Nanobody design against Cas2

The target was CRISPR-associated endonuclease Cas2 from Actinomycetes.

Target sequence: MTRNDSRRYLIAYDIPDDRRRARISKALGSYGERMQFSVFLLDLNPVALVSLTDELEDLMDSAEDALLICDLGASHDANQRSITSLGRQAELPKPQSFVI

Starting nanobody, numbered sequentially like the target: QVQLQESGGGLVQAGGSLRLTCALSERFSRALLLGWFRQPPGKEREFVASLDGSGGSTHYTDSVKGRFTISRDNAENTLYLQMNSLKTEDTAVYYCAAIVYLSRGGGRLELYWGQGTQVTVSS

Predicted complex (target, then binder):
């Protein structure tokens, strides 16, 4: 699998329960970087997206939890054209390298 | 209740072709990802090919590049896998998969699998 298979996703969530929120944050942290409270930026190939989705289904409460996902396109193209940052400067993560 | 249904598998000689079909229910018209996985005998399920939700980007595992083509017919709500130049190593149960974003009830991702269709490639 090549590094060009990755797409960049912004995921934002609102999870009232402290324990579920911590577990979901930890799961997202295995795949990408937290940008702000409850906001992650992830580079996922199709296999990773399936794995993350399966894990989130197990962790989320469908009645109480909310999650937004934005597909920003191919990881190597997604950076500067898709996201604008104001205030405290944030450096967008470089696309993750995959061990092959 | 079946949400994804594969068909088109069967027995084929090496070098031959098959076209797999996955019938999608209406709920998958706005999938985040549609794809094909396979499970060879005695092995774990492995990735074969995928489309992003917009249908613009395709991805393939290295062993099938140039031989397999994933495509979608939005009018028919159908996902296809065209399999050419088949090899005995392609023998597996093939599954279609979908990731759907459900906005009702607070929004979440759900992963769906079909029941599988057997592809057997004989030498």
């Amino acid at each position: 699998m090549t590094r060009n298979d990755s797409r960049r996703y912004l995921i934002a969530y609102d999870i009232p329960d402290d324990r579920r929120r911590a577990r979901i944050s930890k799961a997202l942290g295995s795949y990408g970087e937290r940008m702000q409270f409850s906001v992650f930026l992830l580079d996922l190939n199709p296999v990773a997206l399936v794995s993350l989705t399966d894990e989130l289904e197990d962790l989320m409460d469908s009645a109480e939890d909310a999650l937004l996902i934005c597909d920003l396109g191919a990881s190597h193209d997604a950076n500067q054209r898709s996201i604008t940052s104001l205030g405290r400067q944030a450096e967008l993560p470089k696309p993750q390298s995959f061990v092959i | 209740q079946v949400q994804l249904q594969e068909s088109g598998g069967g027995l084929v000689q090496a070098g031959g072709s098959l076209r797999l079909t996955c019938a999608l229910s209406e709920r998958f018209s706005r999938a985040l990802l549609l794809g094909w996985f396979r499970q060879p005998p005695g092995k774990e399920r492995e990735f074969v090919a995928s489309l992003d939700g917009s249908g613009g980007s395709t991805h393939y595992t290295d062993s099938v590049k140039g031989r397999f083509t994933i495509s979608r017919d939005n009018a028919e709500n159908t996902l296809y896998l065209q399999m050419n130049s088949l090899k005995t190593e392609d023998t597996a149960v093939y599954y279609c998969a979908a990731i759907v974003y459900l906005s009702r009830g607070g929004g979440r991702l759900e992963l769906y699998w079909g029941q599988g269709t057997q592809v057997t490639v004989s030498s």

Every structure and outcome here was computed, not measured, with effects judged by comparing predicted interfaces.

1. The first design made the binder edits S57→Y, G106→N and E110→H. S57 had grazed target R7, G106 had shared a backbone hydrogen bond with target L67, and E110 had lain near the like charge of target E57. With these edits in place, predicted binding was about the same as for the starting nanobody, which remained the incumbent. Y57 and H110 made only faint contact, N106 made no steady contact, and binder L109 left target I69, while binder F37 gained target V47. Relief of charge repulsion may have offset the losses.

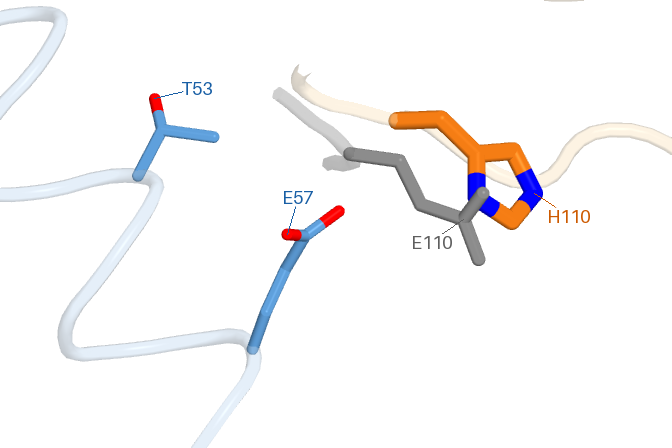
E110→H near target T53 and E57, with the old side chain gray, the new one orange and target residues blue. Each close-up shows one of several predicted models, with close polar atoms joined by dashes; some don't hold up in repeat predictions, and the text doesn't count them.

2. The edits were L33→A in CDR1 and Y101→W and G107→A in CDR3. L33 had rested against target P46 and L49. Y101 and G107 had both hydrogen-bonded to the backbone of target L67, with the tyrosine also contacting target I69. The edits seemed to diminish predicted affinity. The binder could not be placed reliably, so lost hydrophobic contact and crowding near target L67 were only possible explanations.

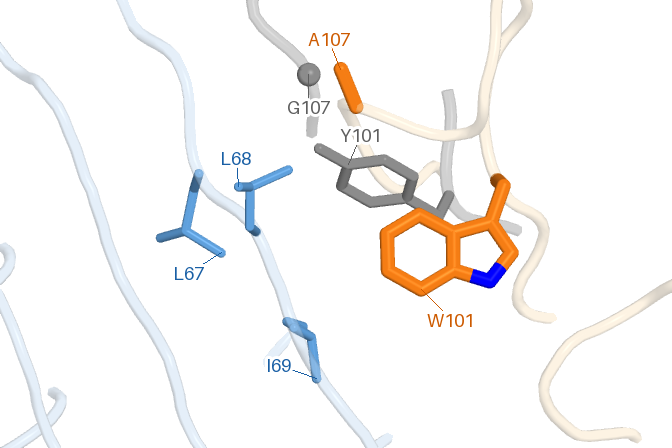
Y101→W and G107→A beside target L67, L68 and I69.

3. This design combined S57→A, H59→F and G105→H. In CDR2, S57 had brushed target R7 and H59 had lain against target D5 and P46, while G105 had no steady partner. The predicted effect on binding was unfavorable. No dependable pose emerged, though phenylalanine may have been a poorer neighbor than polar histidine for the acidic target D5.

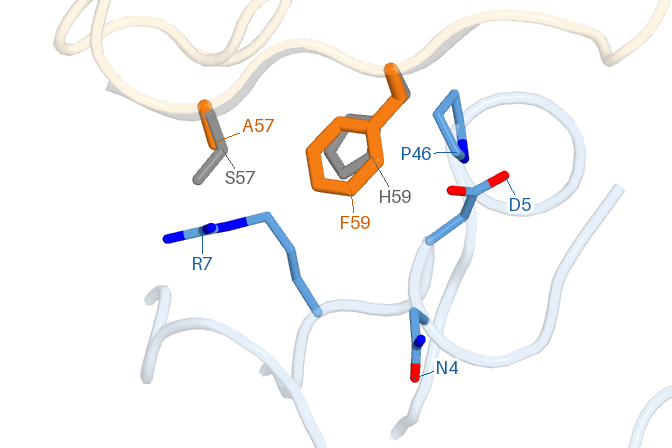
H59→F and S57→A, overlaid on the earlier pose, with target N4, D5, R7 and P46.

4. Next came S29→R, S57→D and R108→Y. S29 had made no steady contact, S57 had grazed target R7, and R108 had leaned on target S62. With these edits, the modelled hold on the target tightened, and this design became the incumbent. D57 formed a salt bridge with target R7, Y108 reached target M60 as well as S62, and binder L109 gained target L67. R29 found no partner. The new charge pair was a plausible cause, though it was not tested alone.

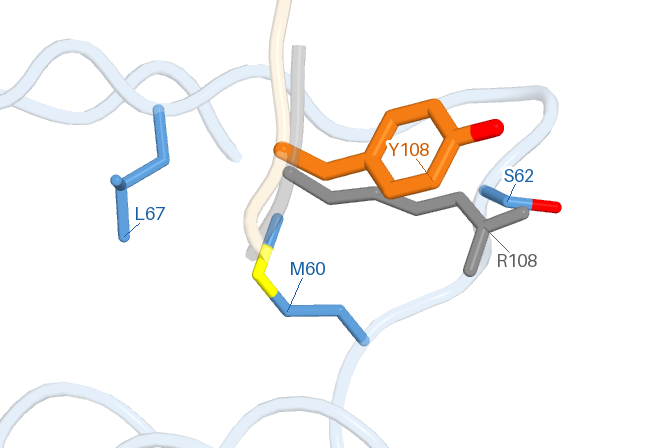
R108→Y beside target M60, S62 and L67.

5. Y101→L, L109→Q and L111→I all fell in CDR3. Y101 had hydrogen-bonded to target L67 and contacted L68, and L109 had covered target L67 and I69. L111 had met target V50 and D54, with its backbone bonded to target E57. With these edits in place, predicted binding was far weaker than for the incumbent. The pose was uncertain, but leucine lacks tyrosine's hydroxyl, and glutamine probably suited the hydrophobic strand poorly.

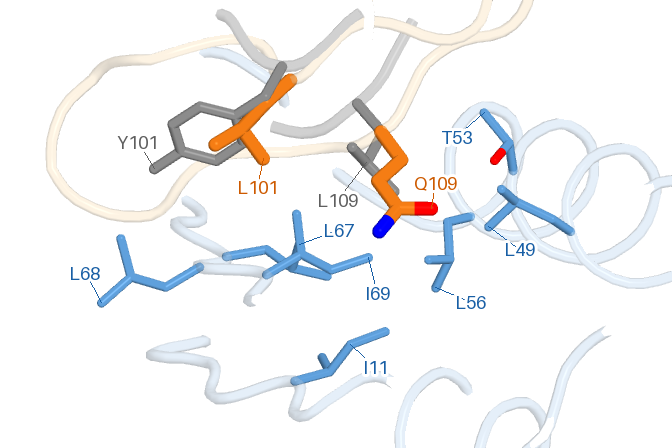
L109→Q and Y101→L, overlaid on the earlier pose, with target residues including L67, L68 and I69.

6. This design carried I99→M, Y101→L and E110→K. I99 had nestled against L49, V50 and T53 on a target helix, Y101 had bonded to target L67, and E110 had skimmed target T53 and E57. The edits seemed to diminish predicted affinity sharply, and no reliable complex was obtained. Loss of the tyrosine was again a suspect, as was exchanging a compact, branched isoleucine for flexible methionine.

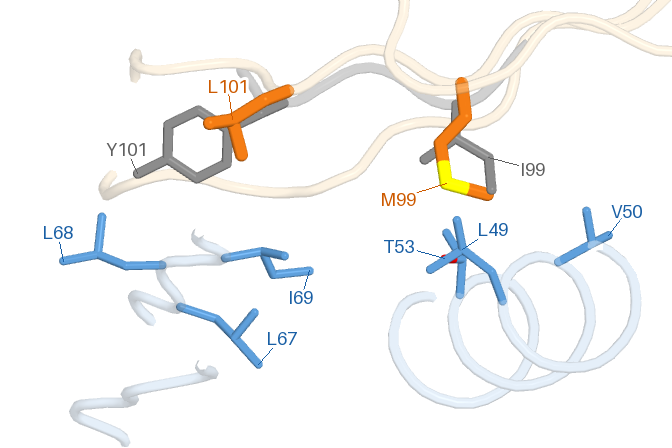
I99→M and Y101→L with target L49, V50, T53 and L67 to I69.

7. The edits were I99→W, G105→N and G107→N. I99 had sat on target L49, V50 and T53, G105 had brushed target S62 and D65, and G107 had paired with the backbone of target L67. The computed effect on binding was strongly unfavorable, and the binder's placement was unresolved. Tryptophan may have been too large against the helix, and replacing the glycines may have restricted the loop's shape.

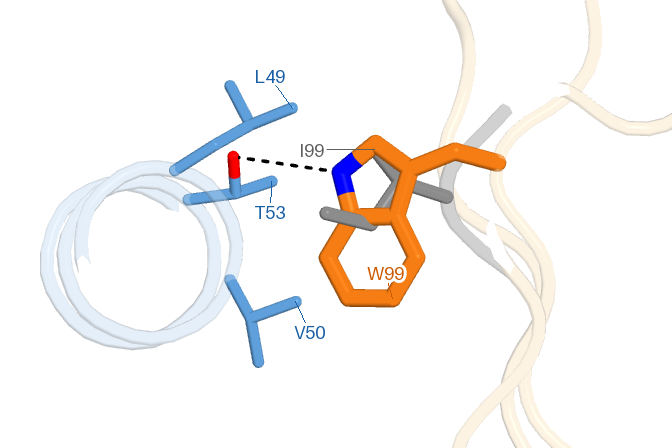
I99→W against target L49, V50 and T53.

8. L32→V, G106→Y and L111→N were made together. L32 had bridged target L49 and I69, G106 had lightly touched target A66 and L67, and the L111 side chain had met target V50 and D54. With these edits, the predicted hold loosened greatly. There was no trustworthy pose to inspect, but shortening one leucine and making another polar could have thinned the hydrophobic contact.

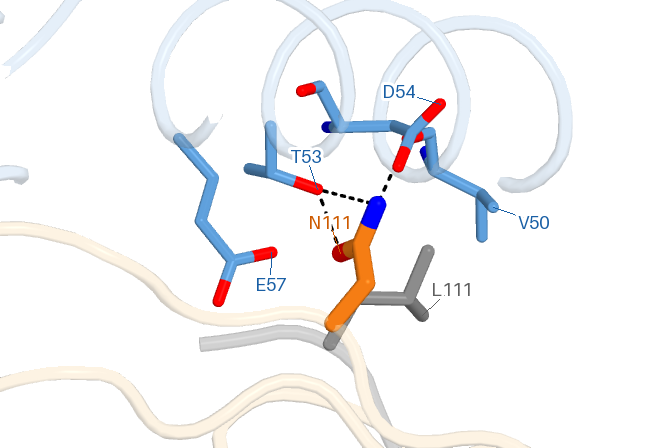
L111→N near target V50, T53, D54 and E57.

9. This design paired Y101→F with G107→E. Both old residues had hydrogen-bonded to the backbone of target L67, and Y101 had also lain against target L67 and L68. With the pair in place, computed binding was far weaker than for the incumbent. E107 kept the backbone bond and added contact with target L68, whereas F101 rested on target I69 without a hydrogen bond. This pointed to the missing hydroxyl, although a cost from the glutamate could not be excluded.

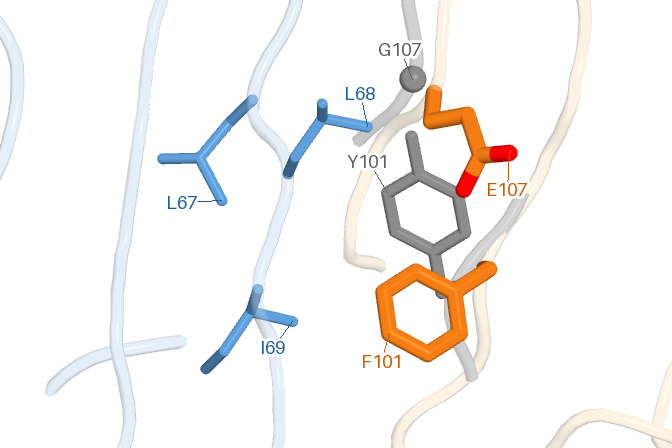
G107→E and Y101→F beside target L67, L68 and I69.

10. Next were Y108→W, L109→I and L111→Y. Y108 had contacted target M60 and S62, L109 target L67 and I69, and L111 target V50 and D54. The edits seemed to reduce predicted affinity greatly, leaving no well-defined pose. All three side chains remained largely hydrophobic, which suggested that size and branching mattered too.

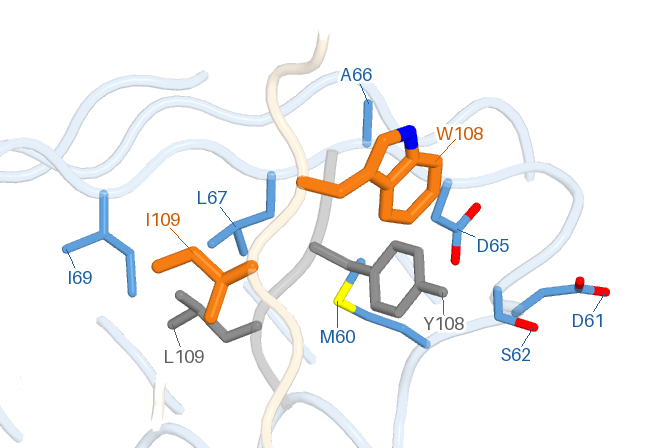
L109→I and Y108→W with target residues including M60, S62, L67 and I69.

11. The edits were L32→Y and G106→L. L32 had lain against target L49 and I69, and G106 had grazed target A66 and L67. The predicted effect on binding was very unfavorable. The complex could not be modelled with confidence, but tyrosine may have overfilled the space between helix and strand, or leucine may have suited the nearby acidic target loop poorly.

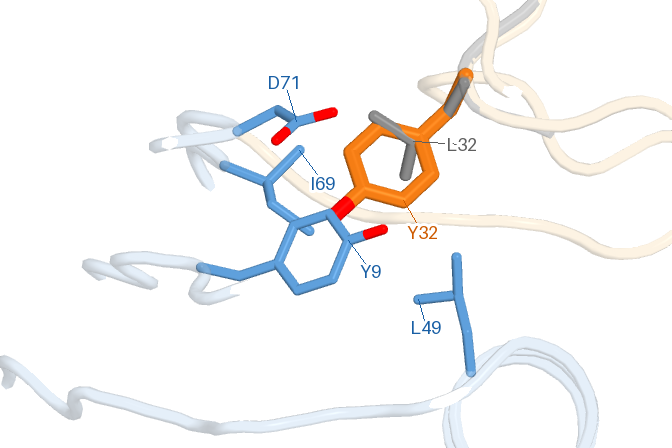
L32→Y, overlaid on the earlier pose, with target Y9, L49, I69 and D71.

12. D52→S and E110→A replaced two acidic residues. D52 had rested against target R7, whose salt bridge was by then with binder D57, and E110 had skimmed target T53 and E57. With these edits, the modelled hold tightened, making this design the incumbent. S52 only brushed target R7 and A110 kept the same faint contacts, so no new interaction explained the gain. Shedding negative charge near a largely acidic surface may have helped.

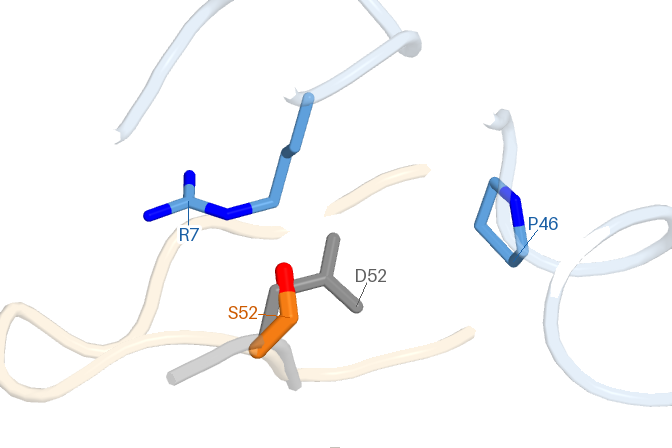
D52→S beside target R7 and P46.

13. This design introduced G53→H, L109→F and A110→P. G53 had lightly touched target R7 and D71, L109 had covered target L67 and I69, and A110 had grazed target T53 and E57. With these edits in place, binding was expected to be far weaker than for the incumbent. No clear pose was found. Either aromatic ring could have crowded the interface, and proline could have distorted the CDR3 backbone.

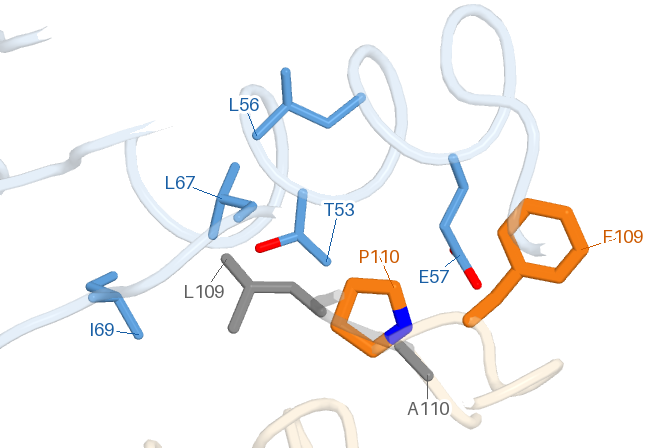
L109→F and A110→P, overlaid on the earlier pose, with target T53, L56, E57, L67 and I69.

14. Y101→L was combined with L111→F. Y101 had bonded to target L67 and contacted L68, while L111 had lain along target V50, T53 and D54. The pair seemed to diminish predicted affinity severely, and the binding geometry was uncertain. Every design replacing Y101 had fared worse, consistent with a need for both its ring and its hydroxyl, although it was never edited alone.

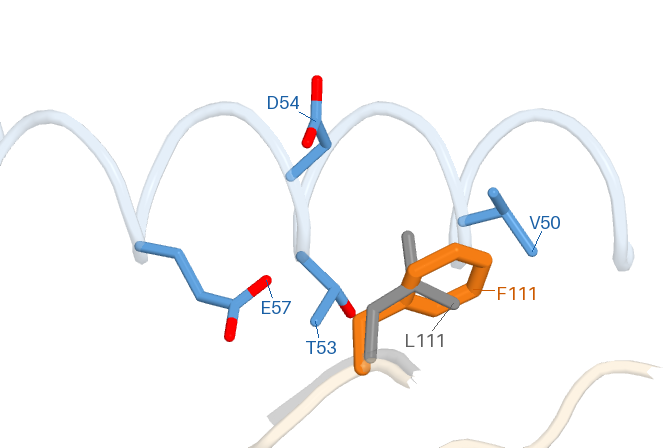
L111→F, overlaid on the earlier pose, with target V50, T53, D54 and E57.

15. R29→S, D57→S and Y108→R restored three starting residues. R29 had no steady partner, D57 had formed the salt bridge with target R7, and Y108 had leaned on target S62. The computed effect on binding was strongly unfavorable. R108 still contacted target S62, but S57 only grazed target R7, and binder L109 lost target L67. With binder D52 already gone, target R7 had lost both of its acidic partners, a likely reason for the drop.

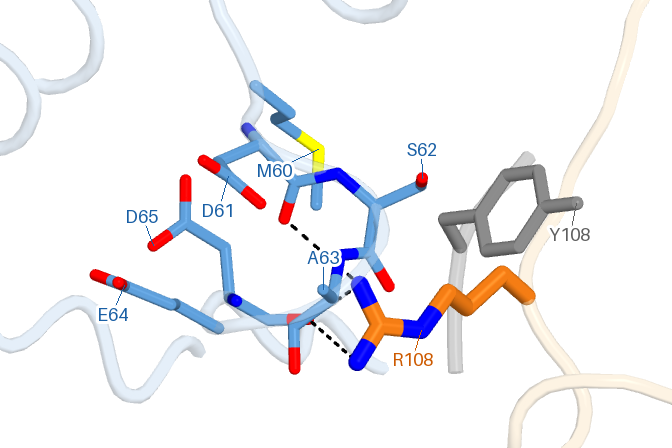
Y108→R beside the target loop from M60 to D65.

16. The edits were R30→N, G106→K and Y108→R. R30 had made no steady contact, G106 had brushed target D65, A66 and L67, and Y108 had rested on target S62. With these edits, the predicted hold tightened, and this design became the incumbent. K106 lay against target E64, D65 and A66, while R108 made only light contacts and N30 had no steady partner. Binder L32 shifted from target L49 to I69. Lysine's positive charge probably suited the acidic loop, although no salt bridge was seen.

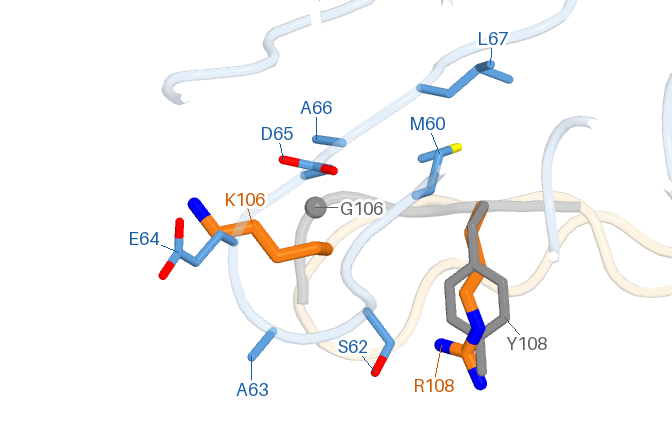
G106→K and Y108→R with target residues including S62, E64, D65 and A66.

17. This design made H59→S, L109→M and A110→I. H59 had contacted target D5 and P46, L109 had covered target L67 and I69, and A110 had skimmed target T53 and E57. With these edits in place, predicted binding was far weaker than for the incumbent. S59 hydrogen-bonded to the backbone of target N4, M109 lay on target L49 and T53, and I110 grazed target V50. These contacts apparently did not repay the packing lost at target P46 and along the strand.

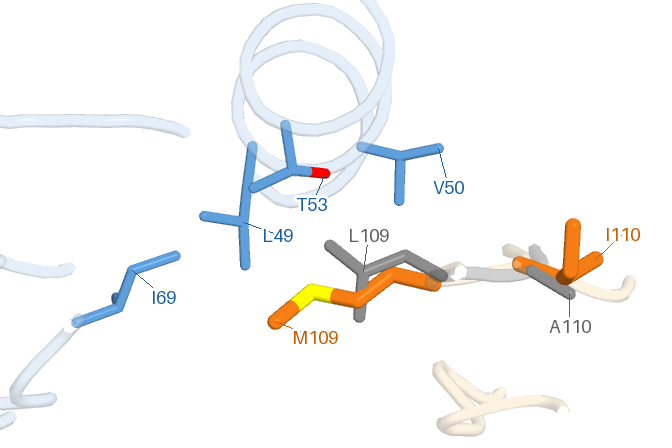
L109→M and A110→I, with the old binder overlaid on the new pose, near target L49, V50, T53 and I69.

18. D57→S, R104→G and K106→S each removed a charge. D57 had paired with target R7, R104 had no steady contact, and K106 had lain along target E64, D65 and A66. The edits seemed to diminish predicted affinity. S106 hydrogen-bonded to the backbones of target A63 and D65 and still contacted A66, but the salt bridge vanished and binder S52 no longer pressed against target R7. The lost electrostatic attraction probably outweighed the new hydrogen bonds.

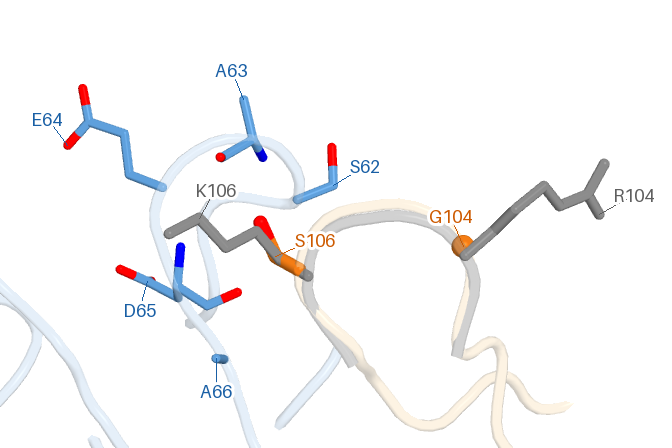
K106→S and R104→G beside target S62 to A66.

The best design overall was design 16, predicted to bind far better than the starting nanobody and with a confidently modelled interface. It carried S29→R, R30→N, D52→S, S57→D, G106→K and E110→A, with position 108 back at its original arginine.

Final sequence: QVQLQESGGGLVQAGGSLRLTCALSERFRNALLLGWFRQPPGKEREFVASLSGSGGDTHYTDSVKGRFTISRDNAENTLYLQMNSLKTEDTAVYYCAAIVYLSRGKGRLALYWGQGTQVTVSS

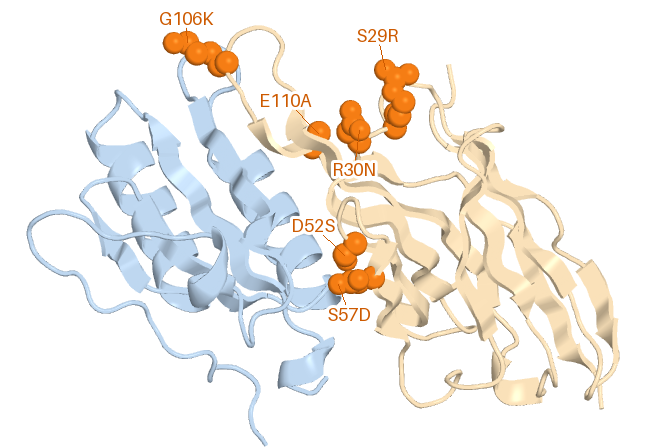
The final complex, with the target pale blue, the binder pale orange and side chains that differ from the start as orange spheres.

The predictions favored a binder that kept its hydrophobic contacts closely fitted. Binder L33, I99 and L111, supported by framework F37 and F47, covered the target helix from P46 to T53, and binder H59 met target D5 and P46. Against the target strand from L67 to I69, the preferred binder residues were leucines at 32 and 109, glycine at 107 and tyrosine at 101, the last two hydrogen-bonding to the backbone of target L67.

Around that core, the predictions favored complementary charge: aspartate at binder 57 for target R7, lysine at binder 106 beside target E64 and D65, and small neutral residues at binder 52 and 110. Binder 108 accepted arginine or tyrosine. Since edits always came in groups, these preferences remained inferences. The predictions argued against replacing binder Y101, changing the size, shape or polarity of the aliphatic residues at binder 32, 33, 99, 109 and 111, and leaving target R7 without an acidic partner.